Nanobody design against a RelE/StbE family toxin

The target is a bacterial addiction module toxin of the RelE/StbE family. Its binding site combines a strand near the N-terminus with the neighboring helices.

Target sequence: MLKPIHLRLFEKEVVKAKKRGKDIEKLKEVMKLLTLDGPLPPKNRNHKLKGDYVGYWECHIEPDWLLVYKKTETEIIFARTGSHSDLF

Starting nanobody: QVQLVESGGGLVQAGDSLRLSCAASGRSSSDYSMGWFRQALGKEREFVAVIAFSGLFSYYTDSVKGRFTISRDNAKNTVYLQMNSLKPEDTAVYYCARITDDYFPARFDASEYAYWGQGTQVTVSS

The two are predicted to dock like this:
Amino acid sequence: MLKPIHLRLFEKEVVKAKKRGKDIEKLKEVMKLLTLDGPLPPKNRNHKLKGDYVGYWECHIEPDWLLVYKKTETEIIFARTGSHSDLF
Amino acid sequence: QVQLVESGGGLVQAGDSLRLSCAASGRSSSDYSMGWFRQALGKEREFVAVIAFSGLFSYYTDSVKGRFTISRDNAKNTVYLQMNSLKPEDTAVYYCARITDDYFPARFDASEYAYWGQGTQVTVSS
Repeated sequence: MLKPIHLRLFEKEVVKAKKRGKDIEKLKEVMKLLTLDGPLPPKNRNHKLKGDYVGYWECHIEPDWLLVYKKTETEIIFARTGSHSDLF
Repeated sequence: QVQLVESGGGLVQAGDSLRLSCAASGRSSSDYSMGWFRQALGKEREFVAVIAFSGLFSYYTDSVKGRFTISRDNAKNTVYLQMNSLKPEDTAVYYCARITDDYFPARFDASEYAYWGQGTQVTVSS
């Protein structure tokens, strides 16, 4: 079980997503799976990021709702969440 | 300067409930994660629970999971710890704390917290 870490920018972006009407329980479900270091279902389209985000992963909570994270052997760092245009 | 004041401790019997409160003053604590730690006699201070500043995420040490609930009311600048089904091993001084730096990743170690309350004693008799 990985130690969950929330960056401050991630927390602010969660508040923004909630204000926009997003269902935060969907996000929590994916975060729980990642914290348990289990595989994500194919629908989350989990993949590595490149360029400036090398070392980070991205998955989809919804088609245009992304979660950016990084794993170490002991920790999972939740770095960003939001729409593709807001993040990239 | 941030000051944290715990209240709600006391002597109760096993199976009872208590609700601890942590009132914050000074700089707003609504922008910071807040936690509860406890220290039993002769032991080191241990993590109990933490709540993110959004109020949307909380984490608990395993021994209290399902029995304790952390919550916050940002309008009152207050964090709560609802402790149900109390056991003698829950006996400790309970401390409220606020994280040192919102940029640091870890929130479960006491070293991550800069501001501490005075503590409130919780004693659970069998």

Residues are numbered sequentially along each chain, not by an antibody scheme. All structures and changes in binding are computational predictions, and none has been confirmed by measurement.

Round 1 applies Phe57Leu, Tyr59Arg and Arg107Glu to the starting design, and the model finds binding far less likely. No reliable pose emerges. In the starting nanobody, Phe57 of CDR2 sits among the target's His6, Phe10, Glu11, Val14, Lys28 and Met31, while Tyr59 rests on Pro4 and His6 and hydrogen-bonds to the latter. Removing both rings probably leaves this surface poorly filled.

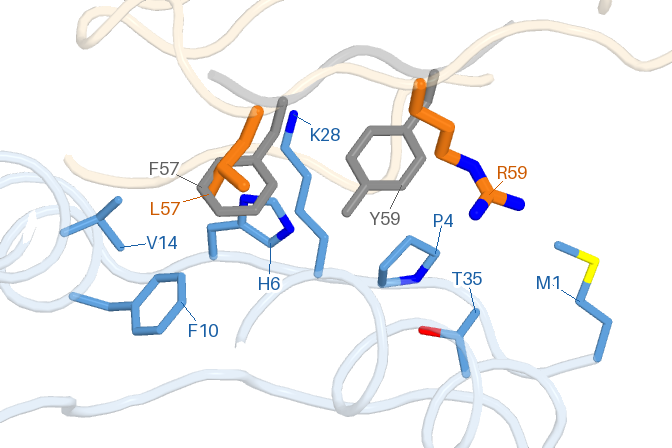
Phe57Leu and Tyr59Arg, with old side chains in gray, new ones in orange and target residues including Pro4, His6 and Phe10 in blue. Here and below, any dashes link polar atoms that lie close in one sampled model; some don't hold up in repeat predictions, and the text doesn't count them.

Round 2, Asp31Gln with Phe57Tyr, is strongly disfavored by the calculation. The model cannot place the nanobody with confidence. Asp31 in CDR1 bonds to the target's Arg8 through backbone, which glutamine could in principle preserve, so suspicion falls on the hydroxyl that tyrosine brings into a largely nonpolar pocket.

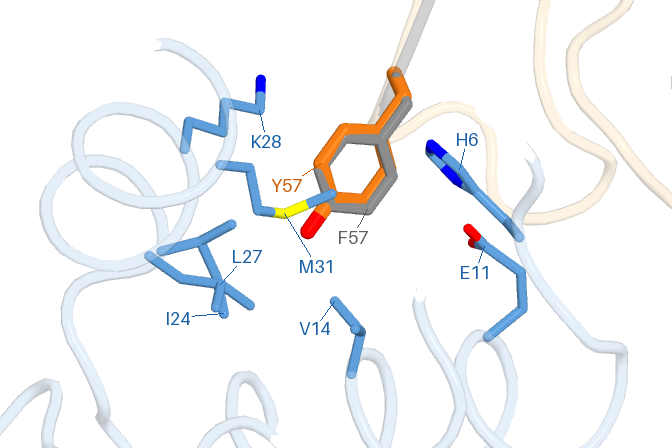
Phe57Tyr near the target's Val14, Leu27 and Met31.

Ser54Phe and Pro105Trp make the round 3 variant less likely to bind, by the model. Ser54 loses the hydroxyl that bonded to the target's Glu11, and a large ring replaces the CDR3 proline lying against target Ile5. Crowding is plausible, though the pose is too uncertain to show it.

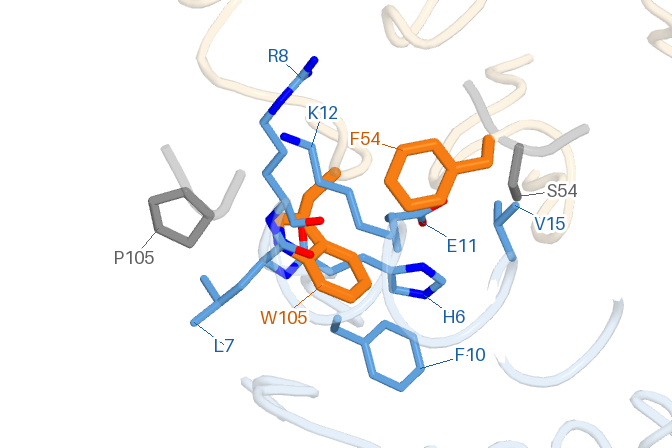
Pro105Trp and Ser54Phe overlaid on the earlier pose, near target His6, Leu7 and Glu11.

Round 4 combines Phe53Val, Phe57Tyr and Arg107Gly, which the calculation heavily disfavors. No dependable complex forms. Besides repeating the pocket hydroxyl, it removes the CDR2 ring that lay against the target's Glu11 and Lys12, and valine may be too short to cover them.

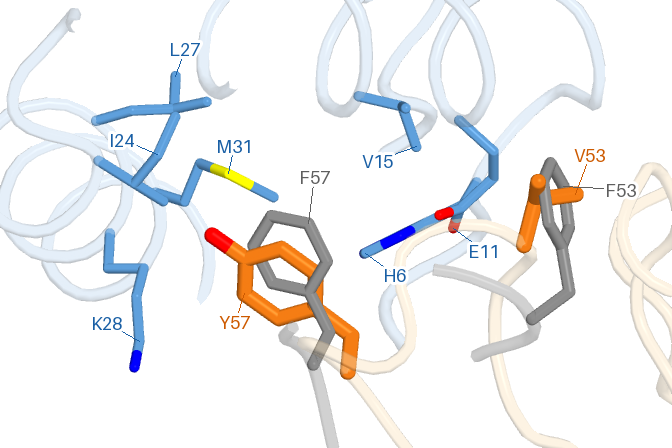
Phe57Tyr and Phe53Val near the target's Glu11, Val15 and Met31.

With Phe53Ser, Ser54Asp and Phe57Tyr, round 5 is less likely to bind in the model. Aspartate puts a negative charge where serine bonded to the target's Glu11, which could repel. The pose is unresolved, and nothing in the contacts explains why the setback is milder than in round 4.

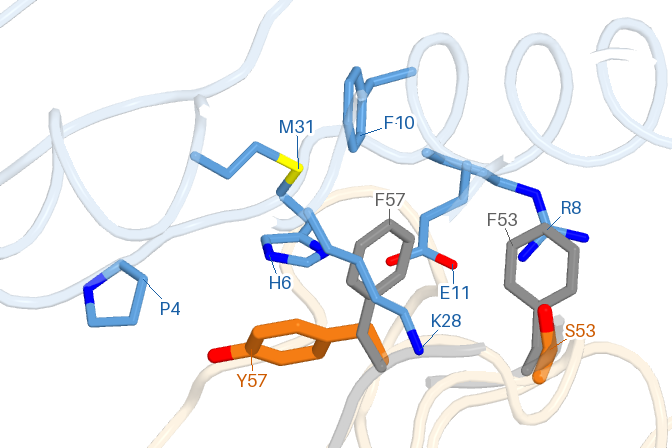
Phe57Tyr and Phe53Ser overlaid on the earlier pose, near target Phe10, Glu11 and Met31.

Round 6 brings Phe57Leu, Tyr59Arg and Phe108Arg, and the modelled likelihood of binding drops sharply. Again no pose is credible. Arginine replaces a CDR3 ring that touched the target's Lys3 and Pro4, but the two mutations shared with round 1 are the likelier cause.

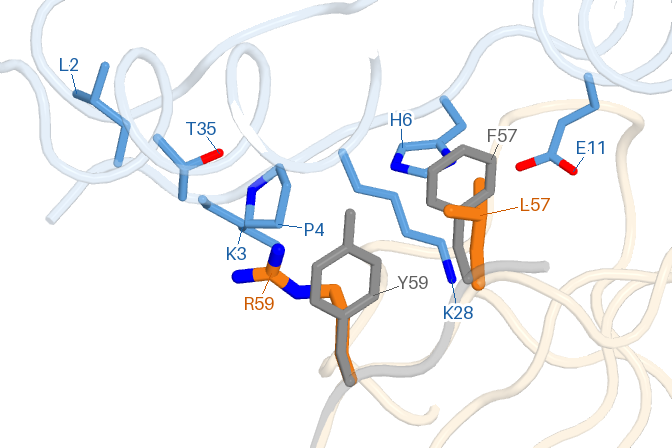
Phe57Leu and Tyr59Arg overlaid on the earlier pose, near target Pro4, His6 and Lys28.

The round 7 mutations, Ala52Arg, Ser54Ile and Arg107Asn, are disfavored by the calculation. Ala52 only grazed the target's Glu11. Arginine might seem a natural partner for that acid, but no settled pose appears, perhaps because there is too little room or because Ser54's hydrogen bond is gone.

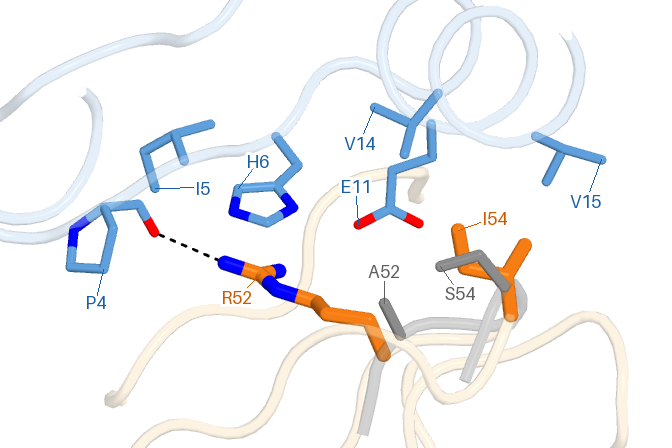
Ala52Arg and Ser54Ile near the target's His6, Glu11 and Val14.

In round 8, Tyr32Phe, Ala106Glu and Phe108Val leave the modelled likelihood of binding about the same. Phe32 now leans on the target's Arg8, and nanobody residues 102, 104 and 106 form backbone-to-backbone hydrogen bonds with target Arg8, His6 and Pro4, respectively. However, Val108 gives up the old ring's contacts and Tyr59 stops packing against target His6. Gains and losses seem to cancel, and the starting sequence remains the best design so far.

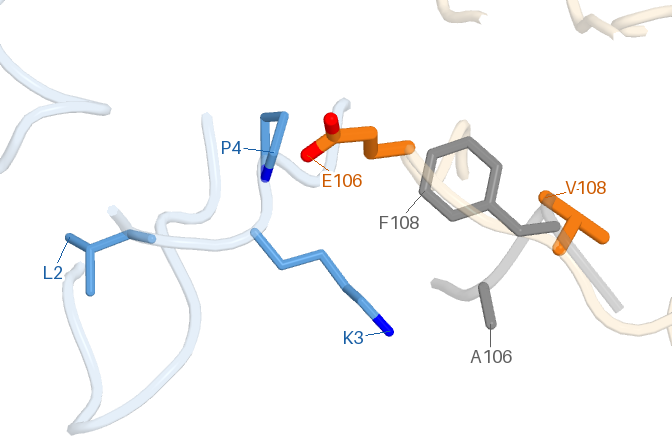
Ala106Glu and Phe108Val near target Lys3 and Pro4, with the old binder overlaid on the new pose.

Round 9 pairs Leu56Gly with Arg107Thr and is far less likely to bind, by the model. Leu56 lay against the target's Lys18 and made a backbone hydrogen bond to Lys28, whereas Arg107 only brushed target Ile5. Glycine removes that packing and may loosen CDR2, which would fit the lack of a clear pose.

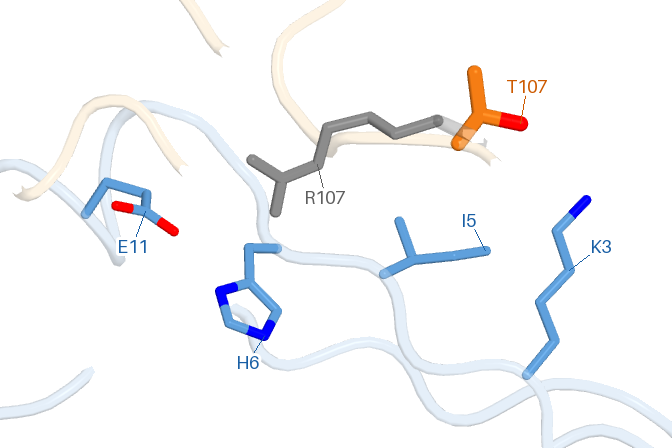
Arg107Thr overlaid on the earlier pose, near the target's Lys3 and Ile5.

Round 10, Leu56Ile with Phe108Ser, is favored by the calculation. Isoleucine keeps the contacts with the target's Lys18 and Lys28 and also reaches Val14 and Val15, so its branched shape appears to suit this nonpolar helix face. Ser108 scarcely reaches target Lys3, suggesting that the ring was dispensable. Neither mutation is tested alone, and both carry forward in the new best design so far.

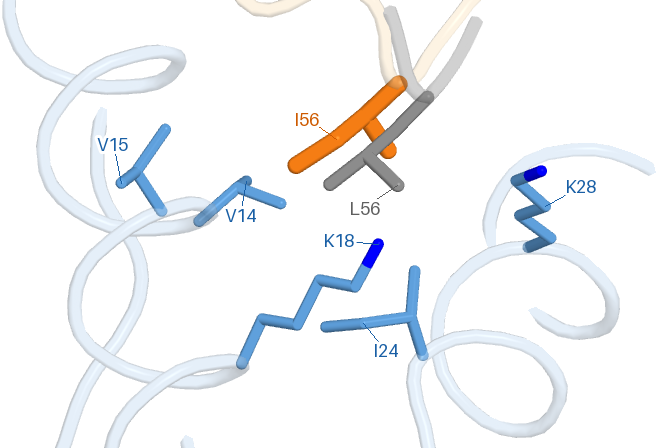
Leu56Ile near the target's Val14, Val15 and Lys18.

Round 11 adds Phe57Arg and Phe104Tyr, making binding much less likely in the model. No firm pose results. Arginine would bring a charge into the pocket beside the target's Phe10 and Met31, probably a greater cost than adding a hydroxyl to the CDR3 ring that touches target Leu7.

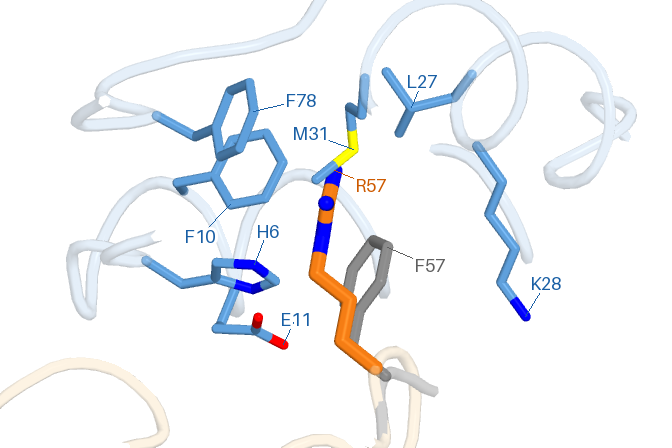
Phe57Arg overlaid on the earlier pose, near target Phe10, Leu27 and Met31.

Phe53Ser, Phe57Pro and Tyr59His, in round 12, are strongly disfavored by the calculation. The nanobody's placement becomes uncertain. All three mutations shrink or remove CDR2 rings that covered the target from Pro4 to Met31, and proline may also distort the backbone.

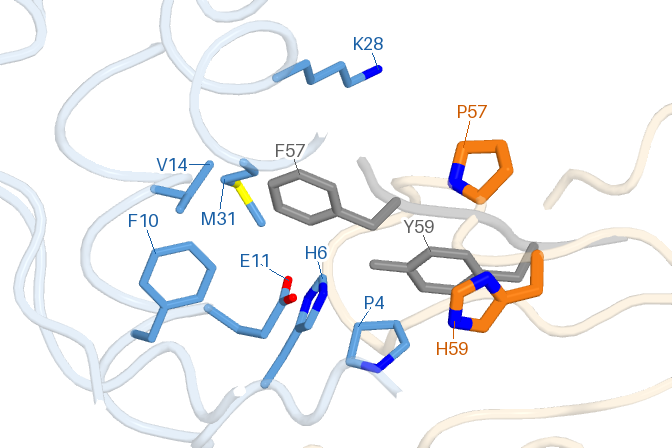
Phe57Pro and Tyr59His overlaid on the earlier pose, near target Pro4, His6 and Phe10.

For round 13, Phe53His with Ser54Gln, the model rates binding far less likely. Both old residues touched the target's Glu11, and the replacements yield no trustworthy pose even with Phe57 intact. Offering that acid polar partners is apparently not enough, and shape may matter more.

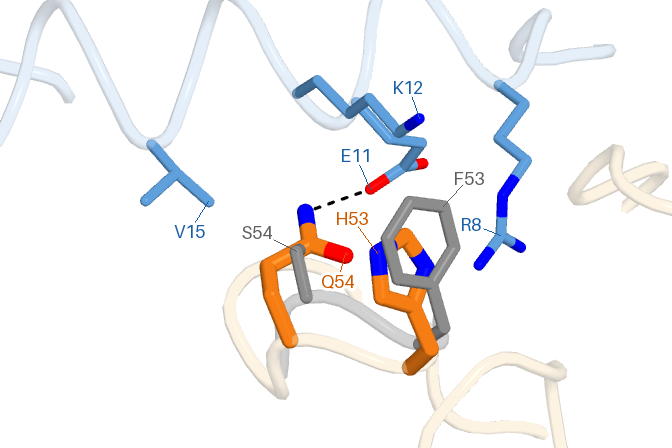
Phe53His and Ser54Gln near the target's Glu11, Lys12 and Val15.

Round 14 introduces Asp31Glu, Ser54Ala and Phe57Tyr, and the calculation weighs heavily against it. No convincing pose is found. Alanine cannot keep serine's hydrogen bond to the target's Glu11, but the recurring suspect is Tyr57, which has now been disfavored with several different companions.

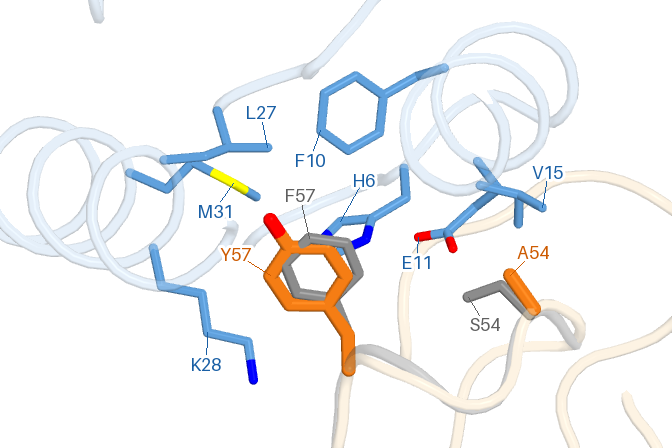
Phe57Tyr and Ser54Ala overlaid on the earlier pose, near target Phe10, Glu11 and Met31.

Round 15 makes Phe53Lys, Phe57Glu and Phe104Ile, and the variant is much less likely to bind, by the model. Its pose is undefined. Three contacting rings disappear, and Glu57 would sit in a mostly nonpolar pocket beside the target's like-charged Glu11, a likely penalty.

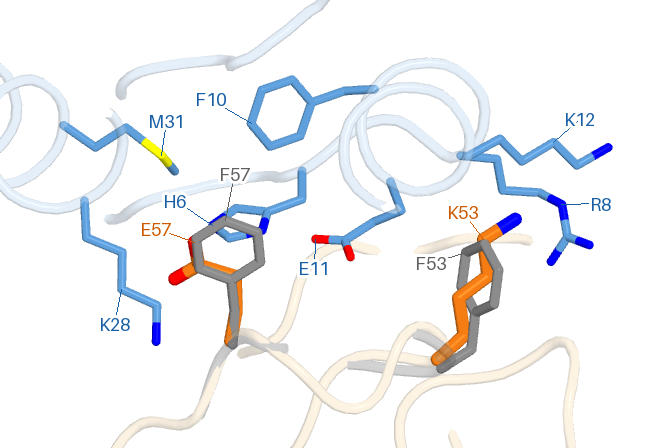
Phe57Glu and Phe53Lys overlaid on the earlier pose, near target Phe10, Glu11 and Lys12.

Round 16 changes CDR3 with Tyr103Glu, Pro105Gly and Ala106Leu, and the calculation strongly favors it. Tyr103 had no lasting contact, Pro105 rested on the target's His6, and Ala106 only skimmed Pro4. Now Glu103 pairs backbone to backbone with target Arg8, Gly105 and Leu106 do likewise with His6, and the leucine side chain also covers His6.

Glycine supplies the backbone NH that proline lacks, which plausibly helps the loop lie along the target's strand, though the mutations are not tested separately. Elsewhere, the nanobody's Tyr32, Phe53 and Arg107 gain packing on target Arg8, Val15 and Ile5, respectively. Ser54 and Phe57 lose their contacts with target Glu11, and Ile56 leaves Val15. This becomes the best design so far.

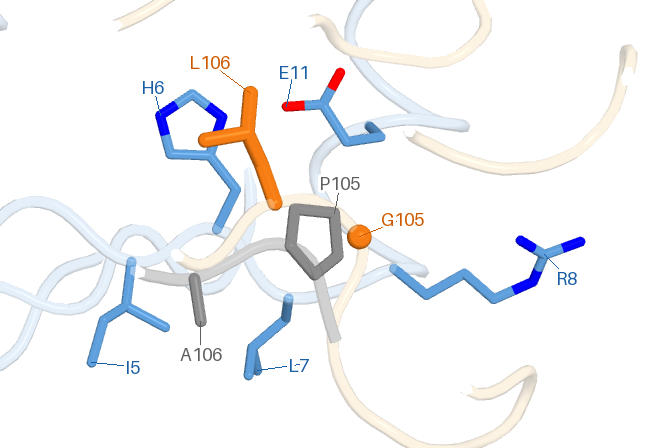
Pro105Gly and Ala106Leu near the target's Ile5, His6 and Leu7.

Asp102Leu and Glu103Met, in round 17, make binding far less likely according to the model. Neither new residue stays in contact with the target. The backbone bond from position 103 to target Arg8 disappears, as does Tyr59's hold on His6, and restored contacts with Glu11 do not compensate. The two acids may have helped position the loop near the positively charged Arg8, although neither formed a salt bridge with it.

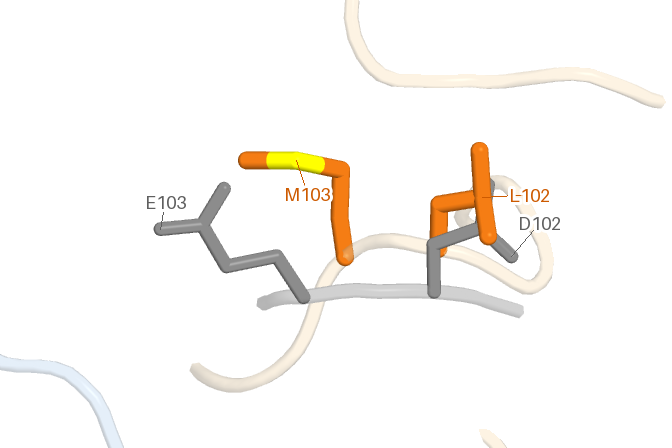
Glu103Met and Asp102Leu, with the old binder overlaid on the new pose and no target residue close enough to draw.

Round 18, Ser33Ala with Ala52Ser, is more likely to bind, by the model, and both mutations are kept. Position 33 has no stable target contact before or after, and position 52 still only grazes the target's Glu11. Phe57 regains its packing on Glu11, but the contacts otherwise leave the gain unexplained.

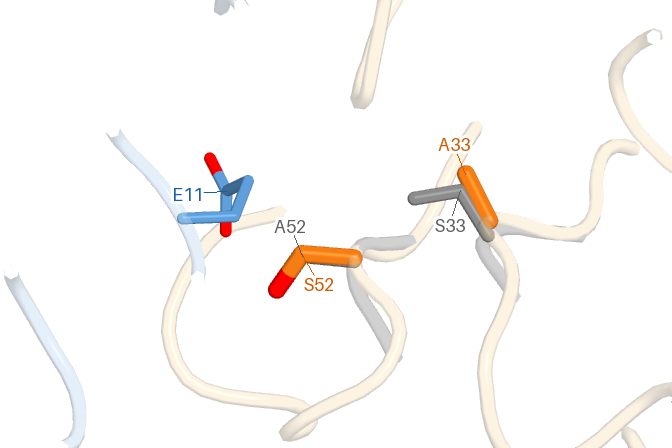
Ala52Ser and Ser33Ala, with the target's Glu11.

The round 18 design is the best overall, and the calculation strongly favors it over the start. It carries Ser33Ala, Ala52Ser, Leu56Ile, Tyr103Glu, Pro105Gly, Ala106Leu and Phe108Ser. In its confidently modelled interface, Arg107 forms a salt bridge with the target's Glu75. Asp109 forms another with target Lys3, though it also sits near the like-charged Glu75.

Final nanobody: QVQLVESGGGLVQAGDSLRLSCAASGRSSSDYAMGWFRQALGKEREFVAVISFSGIFSYYTDSVKGRFTISRDNAKNTVYLQMNSLKPEDTAVYYCARITDDEFGLRSDASEYAYWGQGTQVTVSS

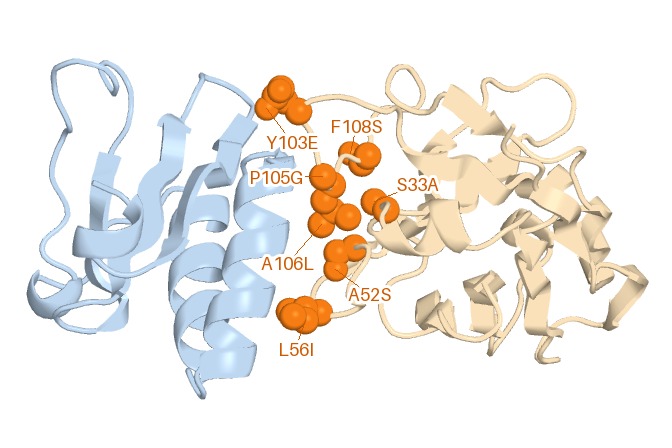
The final complex, with the target in pale blue, the binder in pale orange and side chains that differ from the start as orange spheres.

Against this target, the predictions favor nonpolar CDR2 side chains on the helices: Phe57 in the pocket around target Phe10, Val14 and Met31, Ile56 against Val14, and Phe53 over Glu11 and Val15. Tyr59 adds a ring and a hydrogen bond at target His6. Along the strand they favor a CDR3 that pairs its backbone with His6 and Arg8, here using Glu103, Gly105 and Leu106, with Phe104 covering target Ile5 and Leu7. Phe108 and the Ser54 hydrogen bond appear expendable.

The predictions argue against replacing Phe57, even with tyrosine, and against replacing Phe53 or Tyr59, cutting position 56 to glycine, enlarging Ser54, or making the acids at 102 and 103 nonpolar. These mutations all came in combinations, so their individual costs remain inferences.